# Editing a nanobody against MazF

The target is the transcriptional modulator of MazE/toxin, MazF, from Methanoplanus.

Target sequence: MPAYRKGDVVLATVGMNGRWPDKVRPAVIIRDSGGKDVELCPVTSRIPNSGNFIPVELYDFESGGLDMFSESYILLSEKRTIKKREIVCRKGRLSKEFILEITAAFSS

Starting nanobody, numbered sequentially rather than by an antibody scheme: QVQLVESGGGLVQPGRSLRLSCAASGYDFGSIDMAWYRQAPGKQRELVASIFAGRRTAYADSVKGRFTISRDNGKNTVYLQMNSLKPEDTAVYYCNVPTTNYWGQGTQVTVSS

All structures and binding outcomes here are computed predictions, not assay results.

## Trial 1: A58->L

What does leucine do in place of the binder's CDR2 alanine?

Predicted binding is reduced. A58 packs against target F53, whereas the variant has no reliable pose. The larger side chain may be hard to accommodate in this version of the loop. The starting design remains the baseline.

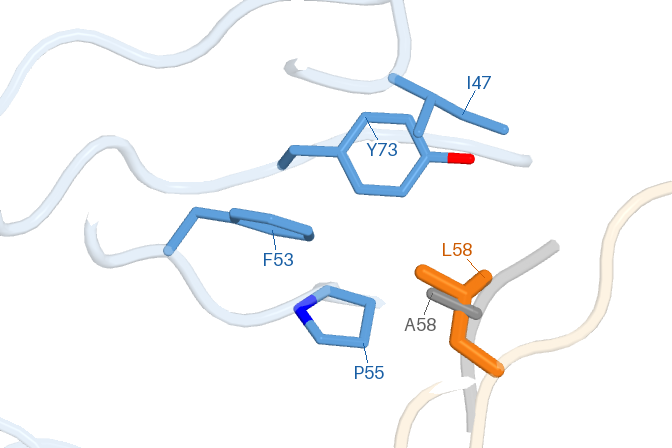
A58->L near target I47, F53, P55 and Y73, with the old side chain gray, the new one orange and target residues blue. Throughout, dashed lines are the polar contacts of just the one model drawn; the text counts only contacts that most of the models share.

## Trial 2: I32->V + F52->Y + G54->F + T99->I

How do edits across all three CDRs fare together?

Computed binding is essentially unchanged. Binder Y52 keeps phenylalanine's packing on target F53, I54 and P55 and adds a hydrogen bond to the F53 backbone. The new F54 and I99 reach target E101 and S108 respectively, while V32 makes no lasting contact. Framework R45 loses its backbone hydrogen bond to target N49, so gains and losses may cancel. No edit is kept.

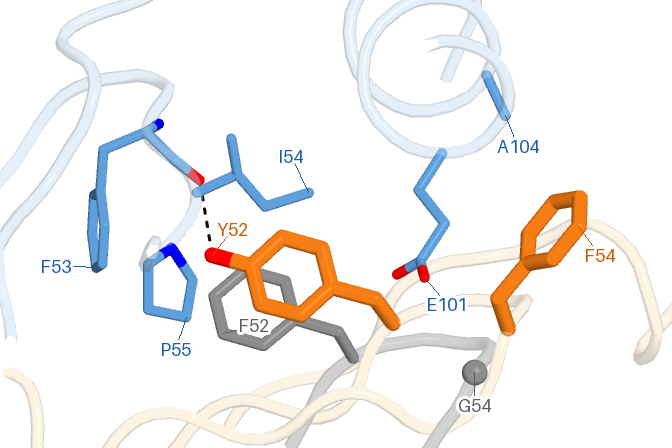
F52->Y and G54->F with target F53, I54, P55 and E101.

## Trial 3: F52->A

What happens when this CDR2 ring becomes a methyl group?

Predicted affinity is lower, and the binder can no longer be placed with confidence. Its F52 lies against target F53, I54 and P55, a hydrophobic patch that alanine is probably too short to cover. F52 stays.

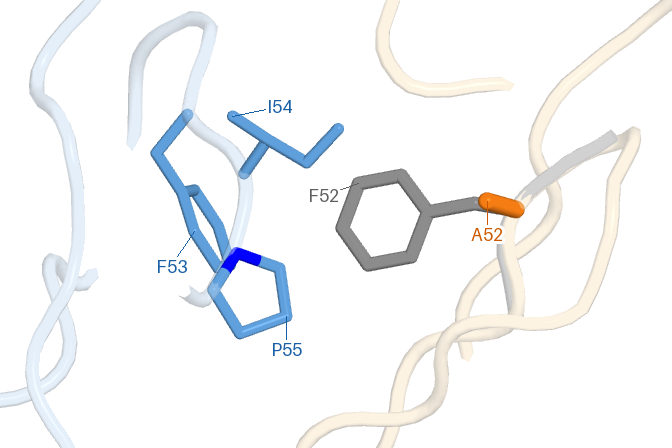
F52->A laid onto the earlier pose, beside target F53, I54 and P55.

## Trial 4: S50->L

How does leucine compare with the binder's serine in CDR2?

The edit is predicted to be harmful and is dropped. Serine only grazes target F53, and leucine yields no dependable pose. Crowding is a possible cause, though so faint a contact explains little.

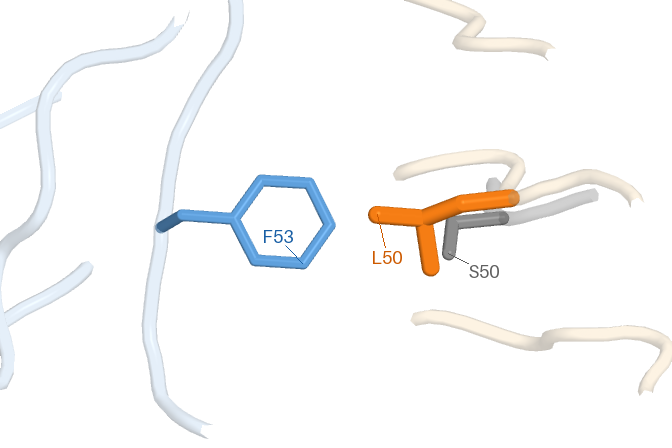
S50->L beside target F53.

## Trial 5: G54->L + T57->L + A58->L + P98->M

What comes of three leucines in CDR2 and a methionine in CDR3?

Predicted binding is greatly improved, and this becomes the baseline. Binder L54 packs on target E101 and A104, where glycine made no regular contact. L58 trades alanine's contact with target F53 for I47, P55 and Y73, and M98 reaches F53 as proline did not. L57 loses threonine's faint touch on target P55.

The framework contacts shift too. Binder Y37 now packs on target N49 and S50. R45 and L47 lose their backbone hydrogen bonds to N49, although R45 now bonds to that residue's backbone instead.

Broader hydrophobic coverage plausibly explains the gain, but no edit can take sole credit. A58->L is unfavorable alone in trial 1, so its effect may depend on its neighbors.

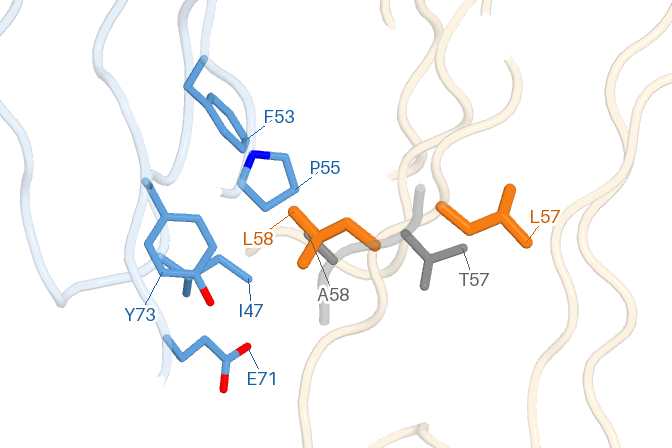
A58->L and T57->L with target I47, F53, P55 and Y73.

## Trial 6: F52->K

What follows when lysine replaces the CDR2 phenylalanine?

Computed binding goes down sharply, and no credible pose emerges. A flexible, charged side chain is probably a poor substitute for a ring against target F53, I54 and P55. The baseline stands.

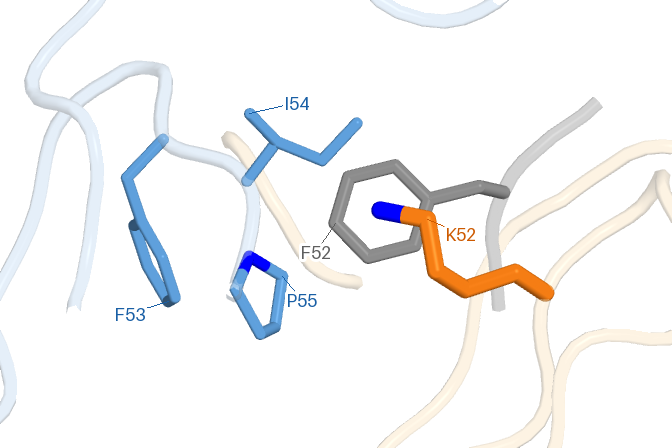
F52->K near target F53, I54 and P55.

## Trial 7: F52->Y

What does adding a hydroxyl to that ring do?

Predicted affinity is higher, and Y52 joins the baseline. Tyrosine preserves the packing on target F53, I54 and P55 while hydrogen bonding to the F53 backbone. That bond is the likely benefit. The same edit is part of the neutral set in trial 2, which shows how a group can hide one member's value.

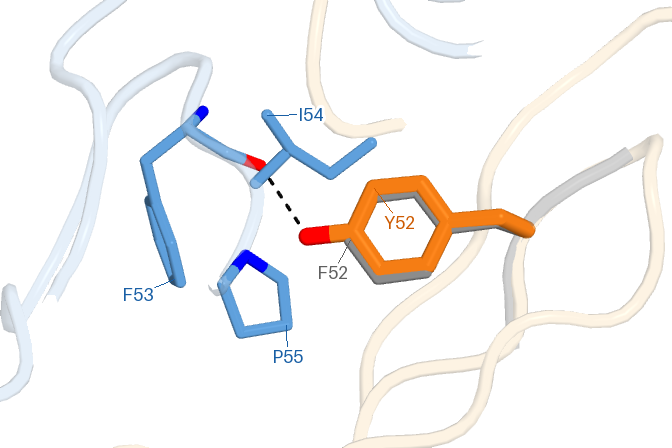
F52->Y against target F53, I54 and P55.

## Trial 8: F29->L + I32->V + D33->A + T99->V

How do three smaller CDR1 residues fare alongside valine in CDR3?

Predicted binding is improved, and all four edits are carried forward. Binder V99 gives up threonine's hydrogen bond to the target S108 backbone but packs along F106, S107 and S108. V32 firms up isoleucine's slight contact with S108. A33 loses aspartate's light touch on target A105 and S108, and position 29 stays out of contact.

In CDR2, binder Y52 gains packing on target E101, A53 gains a backbone hydrogen bond to it, and L54 reaches L100, while R56 loses its E101 salt bridge. The smaller side chains may let the loops settle closer, though their separate effects are unknown.

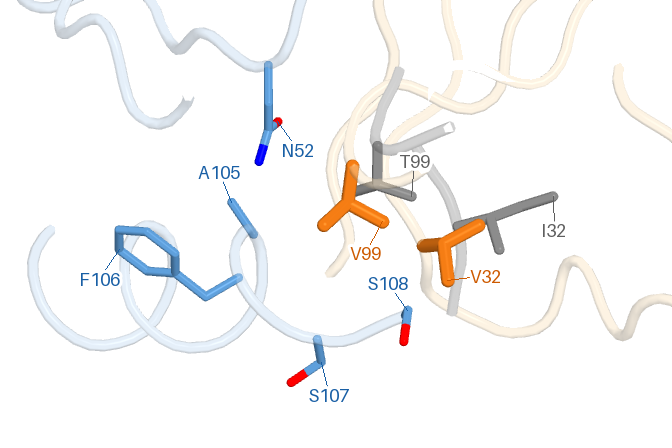
T99->V and I32->V with target A105, F106, S107 and S108.

## Trial 9: M34->V

Does swapping this CDR1 methionine for valine matter?

The edit is predicted to be harmless but brings no gain. Neither side chain keeps contact with the target, which fits the result. The baseline retains M34.

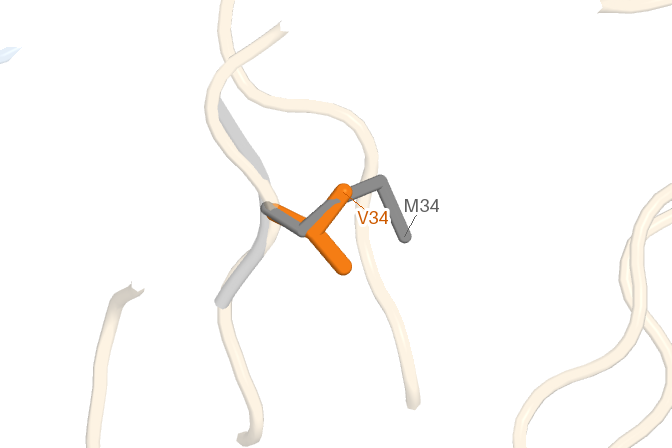
M34->V, with no target residue close enough to draw.

## Trial 10: V32->E + Y52->A + R56->E + V99->L

What is the effect of two glutamates, an alanine and a leucine?

The variant is far inferior by the score, lacks a trustworthy pose and is discarded. It removes the binder's Y52 ring and reverses the charge of R56, which forms a salt bridge with target D60 and packs on I54, P55, F98 and E101. Glutamate there would probably be repelled by D60 and E101. The two valines packing on target S108 also change, so the blame cannot be divided.

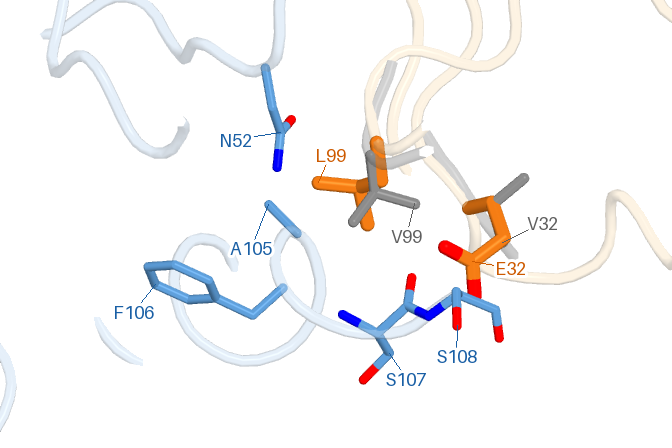
V99->L and V32->E laid onto the earlier pose, near target F106, S107 and S108.

## Trial 11: Y27->S + L54->Y + V99->I + N101->K

How does this mix of size and charge changes perform?

Computed binding goes down, so the baseline holds. Binder Y54 matches leucine's contacts with target L100 and E101, but I99 keeps only F106 and S107, losing S108. S27 and K101 lose faint contacts with target S108 and G51 respectively. Binder R56 stops packing on E101, while K64 gains a salt bridge with target E71. A looser fit around S108 may contribute.

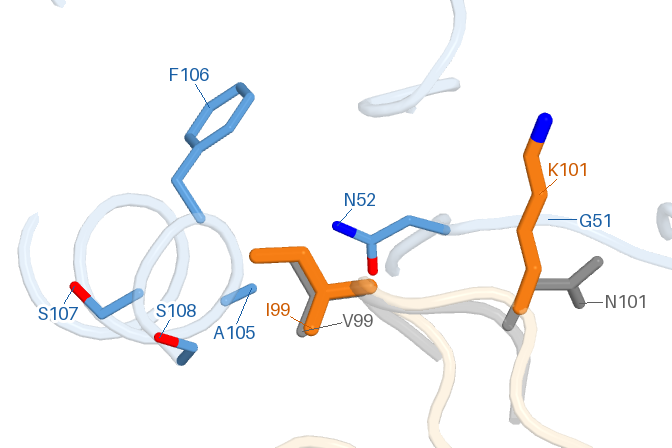
V99->I and N101->K with target G51, F106, S107 and S108.

## Trial 12: L58->Y

What does tyrosine offer in place of this CDR2 leucine?

Predicted binding is about unchanged, and L58 stays. Tyrosine still packs on target P55 but exchanges Y73 for packing and a hydrogen bond with E71. Binder V99 gains target N52, while Y37 loses target S50 and R56 loses P55. This looks like an even trade.

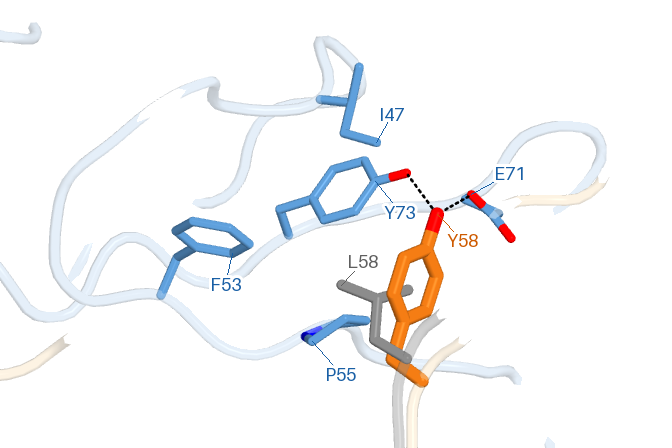
L58->Y among target P55, E71 and Y73.

## Trial 13: Y27->D + Y52->F + L54->I + R55->H

What happens with a CDR1 aspartate and three fairly conservative CDR2 edits?

Predicted affinity is lower, and the set is dropped. Binder F52 lacks the hydrogen bond to target F53, a likely cost given trial 7. Binder I54 packs on target E101 but misses L100, and the backbone hydrogen bonds from positions 53, 54 and 56 to E101 disappear. R56 swaps packing on E101 for a salt bridge. D27 and H55 lose only marginal contacts.

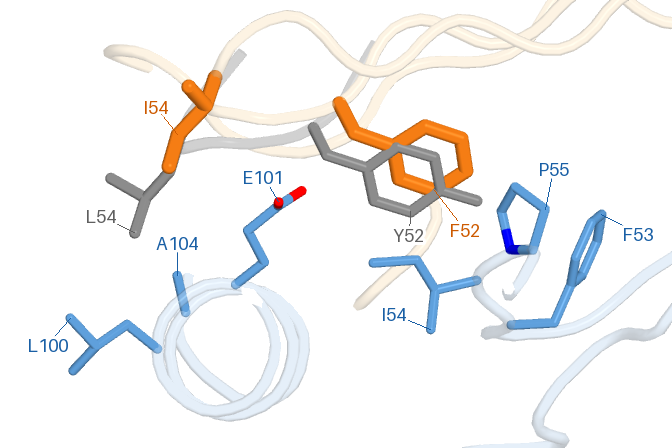
Y52->F and L54->I with target F53, P55, L100 and E101.

## Trial 14: M98->G

What does removing this CDR3 side chain do?

Predicted binding is greatly reduced, so M98 is retained. Methionine packs on target N52 and F53, whereas glycine merely brushes G51 and N52. CDR2 also loses some contacts with target L100 and E101. New salt bridges from binder R56 and K64, and L58 packing on F53, do not compensate. Methionine probably fills space that steadies the wider interface, and glycine may also loosen the loop.

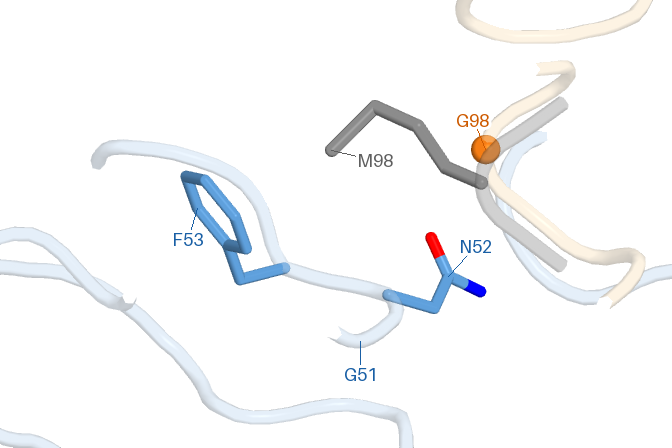
M98->G beside target G51, N52 and F53.

## Trial 15: Y27->N + L54->D + R56->Y + V99->Q

How does the binder respond to asparagine, aspartate, tyrosine and glutamine at these sites?

Computed binding falls steeply, leaving no convincing pose and the baseline intact. Binder D54 would put a negative charge near target E101, Y56 cannot form a salt bridge with D60, and Q99 brings a polar group to where valine packs on F106. Any of these could contribute.

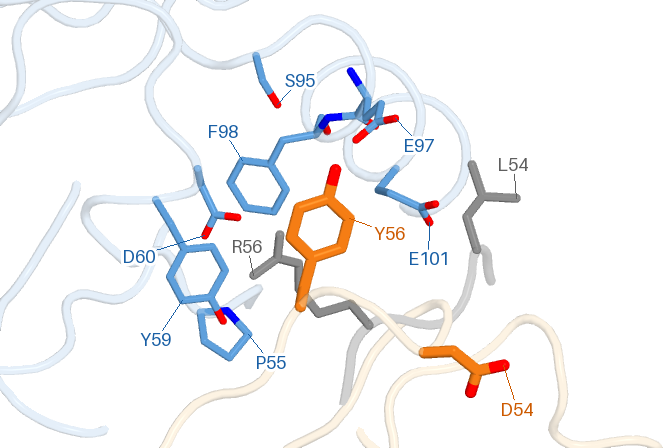
R56->Y and L54->D near target D60, F98 and E101.

## Trial 16: Y27->N + Y52->F + L54->A + R56->K

What results from this set, with lysine standing in for arginine?

It is predicted to be very harmful and is not kept. Binder K56 preserves the target D60 salt bridge and F98 packing and adds a hydrogen bond to Y59, but loses I54, P55 and E101. Binder F52 loses its hydrogen bond to target F53, A54 no longer reaches L100, and N27 leaves S108. CDR2's backbone bonds to E101 vanish as well. Keeping the charge appears insufficient when so much else is lost, though lysine's share is unknown.

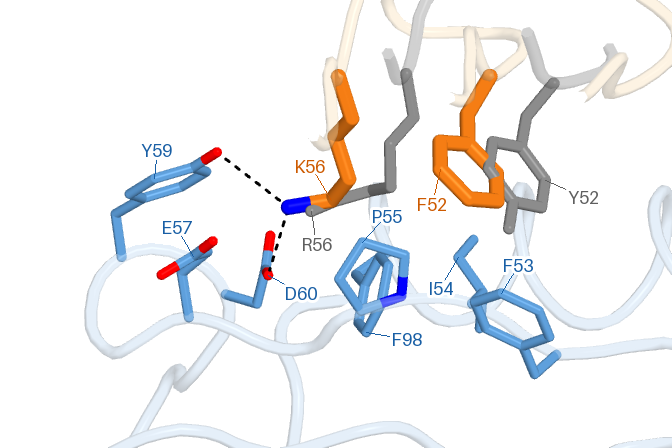
R56->K and Y52->F with target F53, P55, Y59, D60 and F98.

## Trial 17: N101->F

What does an aromatic ring do in place of this CDR3 asparagine?

Predicted affinity is lower, so asparagine stays. It just grazes target G51, and phenylalanine finds no stable contact. That small difference does not explain the decline.

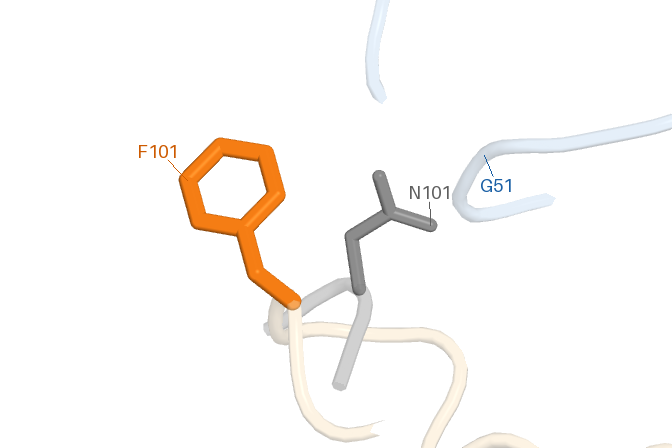
N101->F near target G51.

## What this target wants from a binder

The best design comes from trial 8 and carries the edits of trials 5, 7 and 8. It has a confidently modelled interface, and its predicted binding is greatly improved over the start.

Its sequence: QVQLVESGGGLVQPGRSLRLSCAASGYDLGSVAMAWYRQAPGKQRELVASIYALRRLLYADSVKGRFTISRDNGKNTVYLQMNSLKPEDTAVYYCNVMVTNYWGQGTQVTVSS

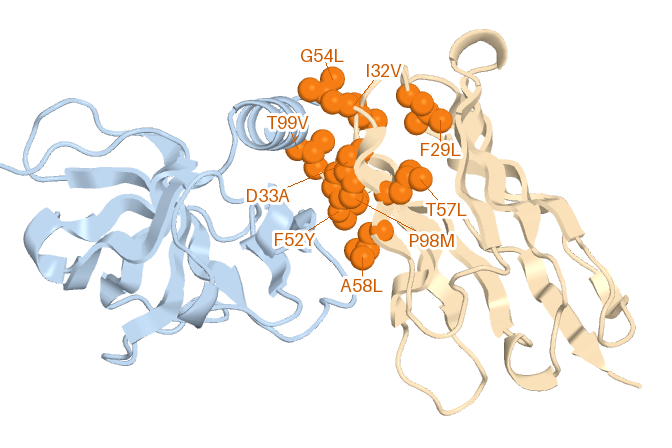
The final complex, with the target pale blue, the binder pale orange and side chains that differ from the start as orange spheres.

The predictions favor hydrophobic coverage around target F53, I54 and P55. The clearest evidence is for tyrosine at binder position 52, combining a ring with a hydrogen bond, and for methionine at 98. Position 58 accepts leucine or tyrosine in the edited loop.

With less certainty, since these positions change only in groups, they favor arginine at binder 56 to pair with target D60 and pack nearby, leucine at 54 against L100 and E101, and valines at 32 and 99 by the target's C-terminus. CDR2 backbone bonds to E101 and framework contacts from Y37, R45 and L47 to target I47, N49, S50 and F53 complete the interface.

The predictions argue against alanine or lysine at binder 52, glycine at 98, leucine at 50 in the starting design, and phenylalanine at 101. Acidic side chains facing target D60 and E101 also look unfavorable, and extra salt bridges do not appear to replace lost packing.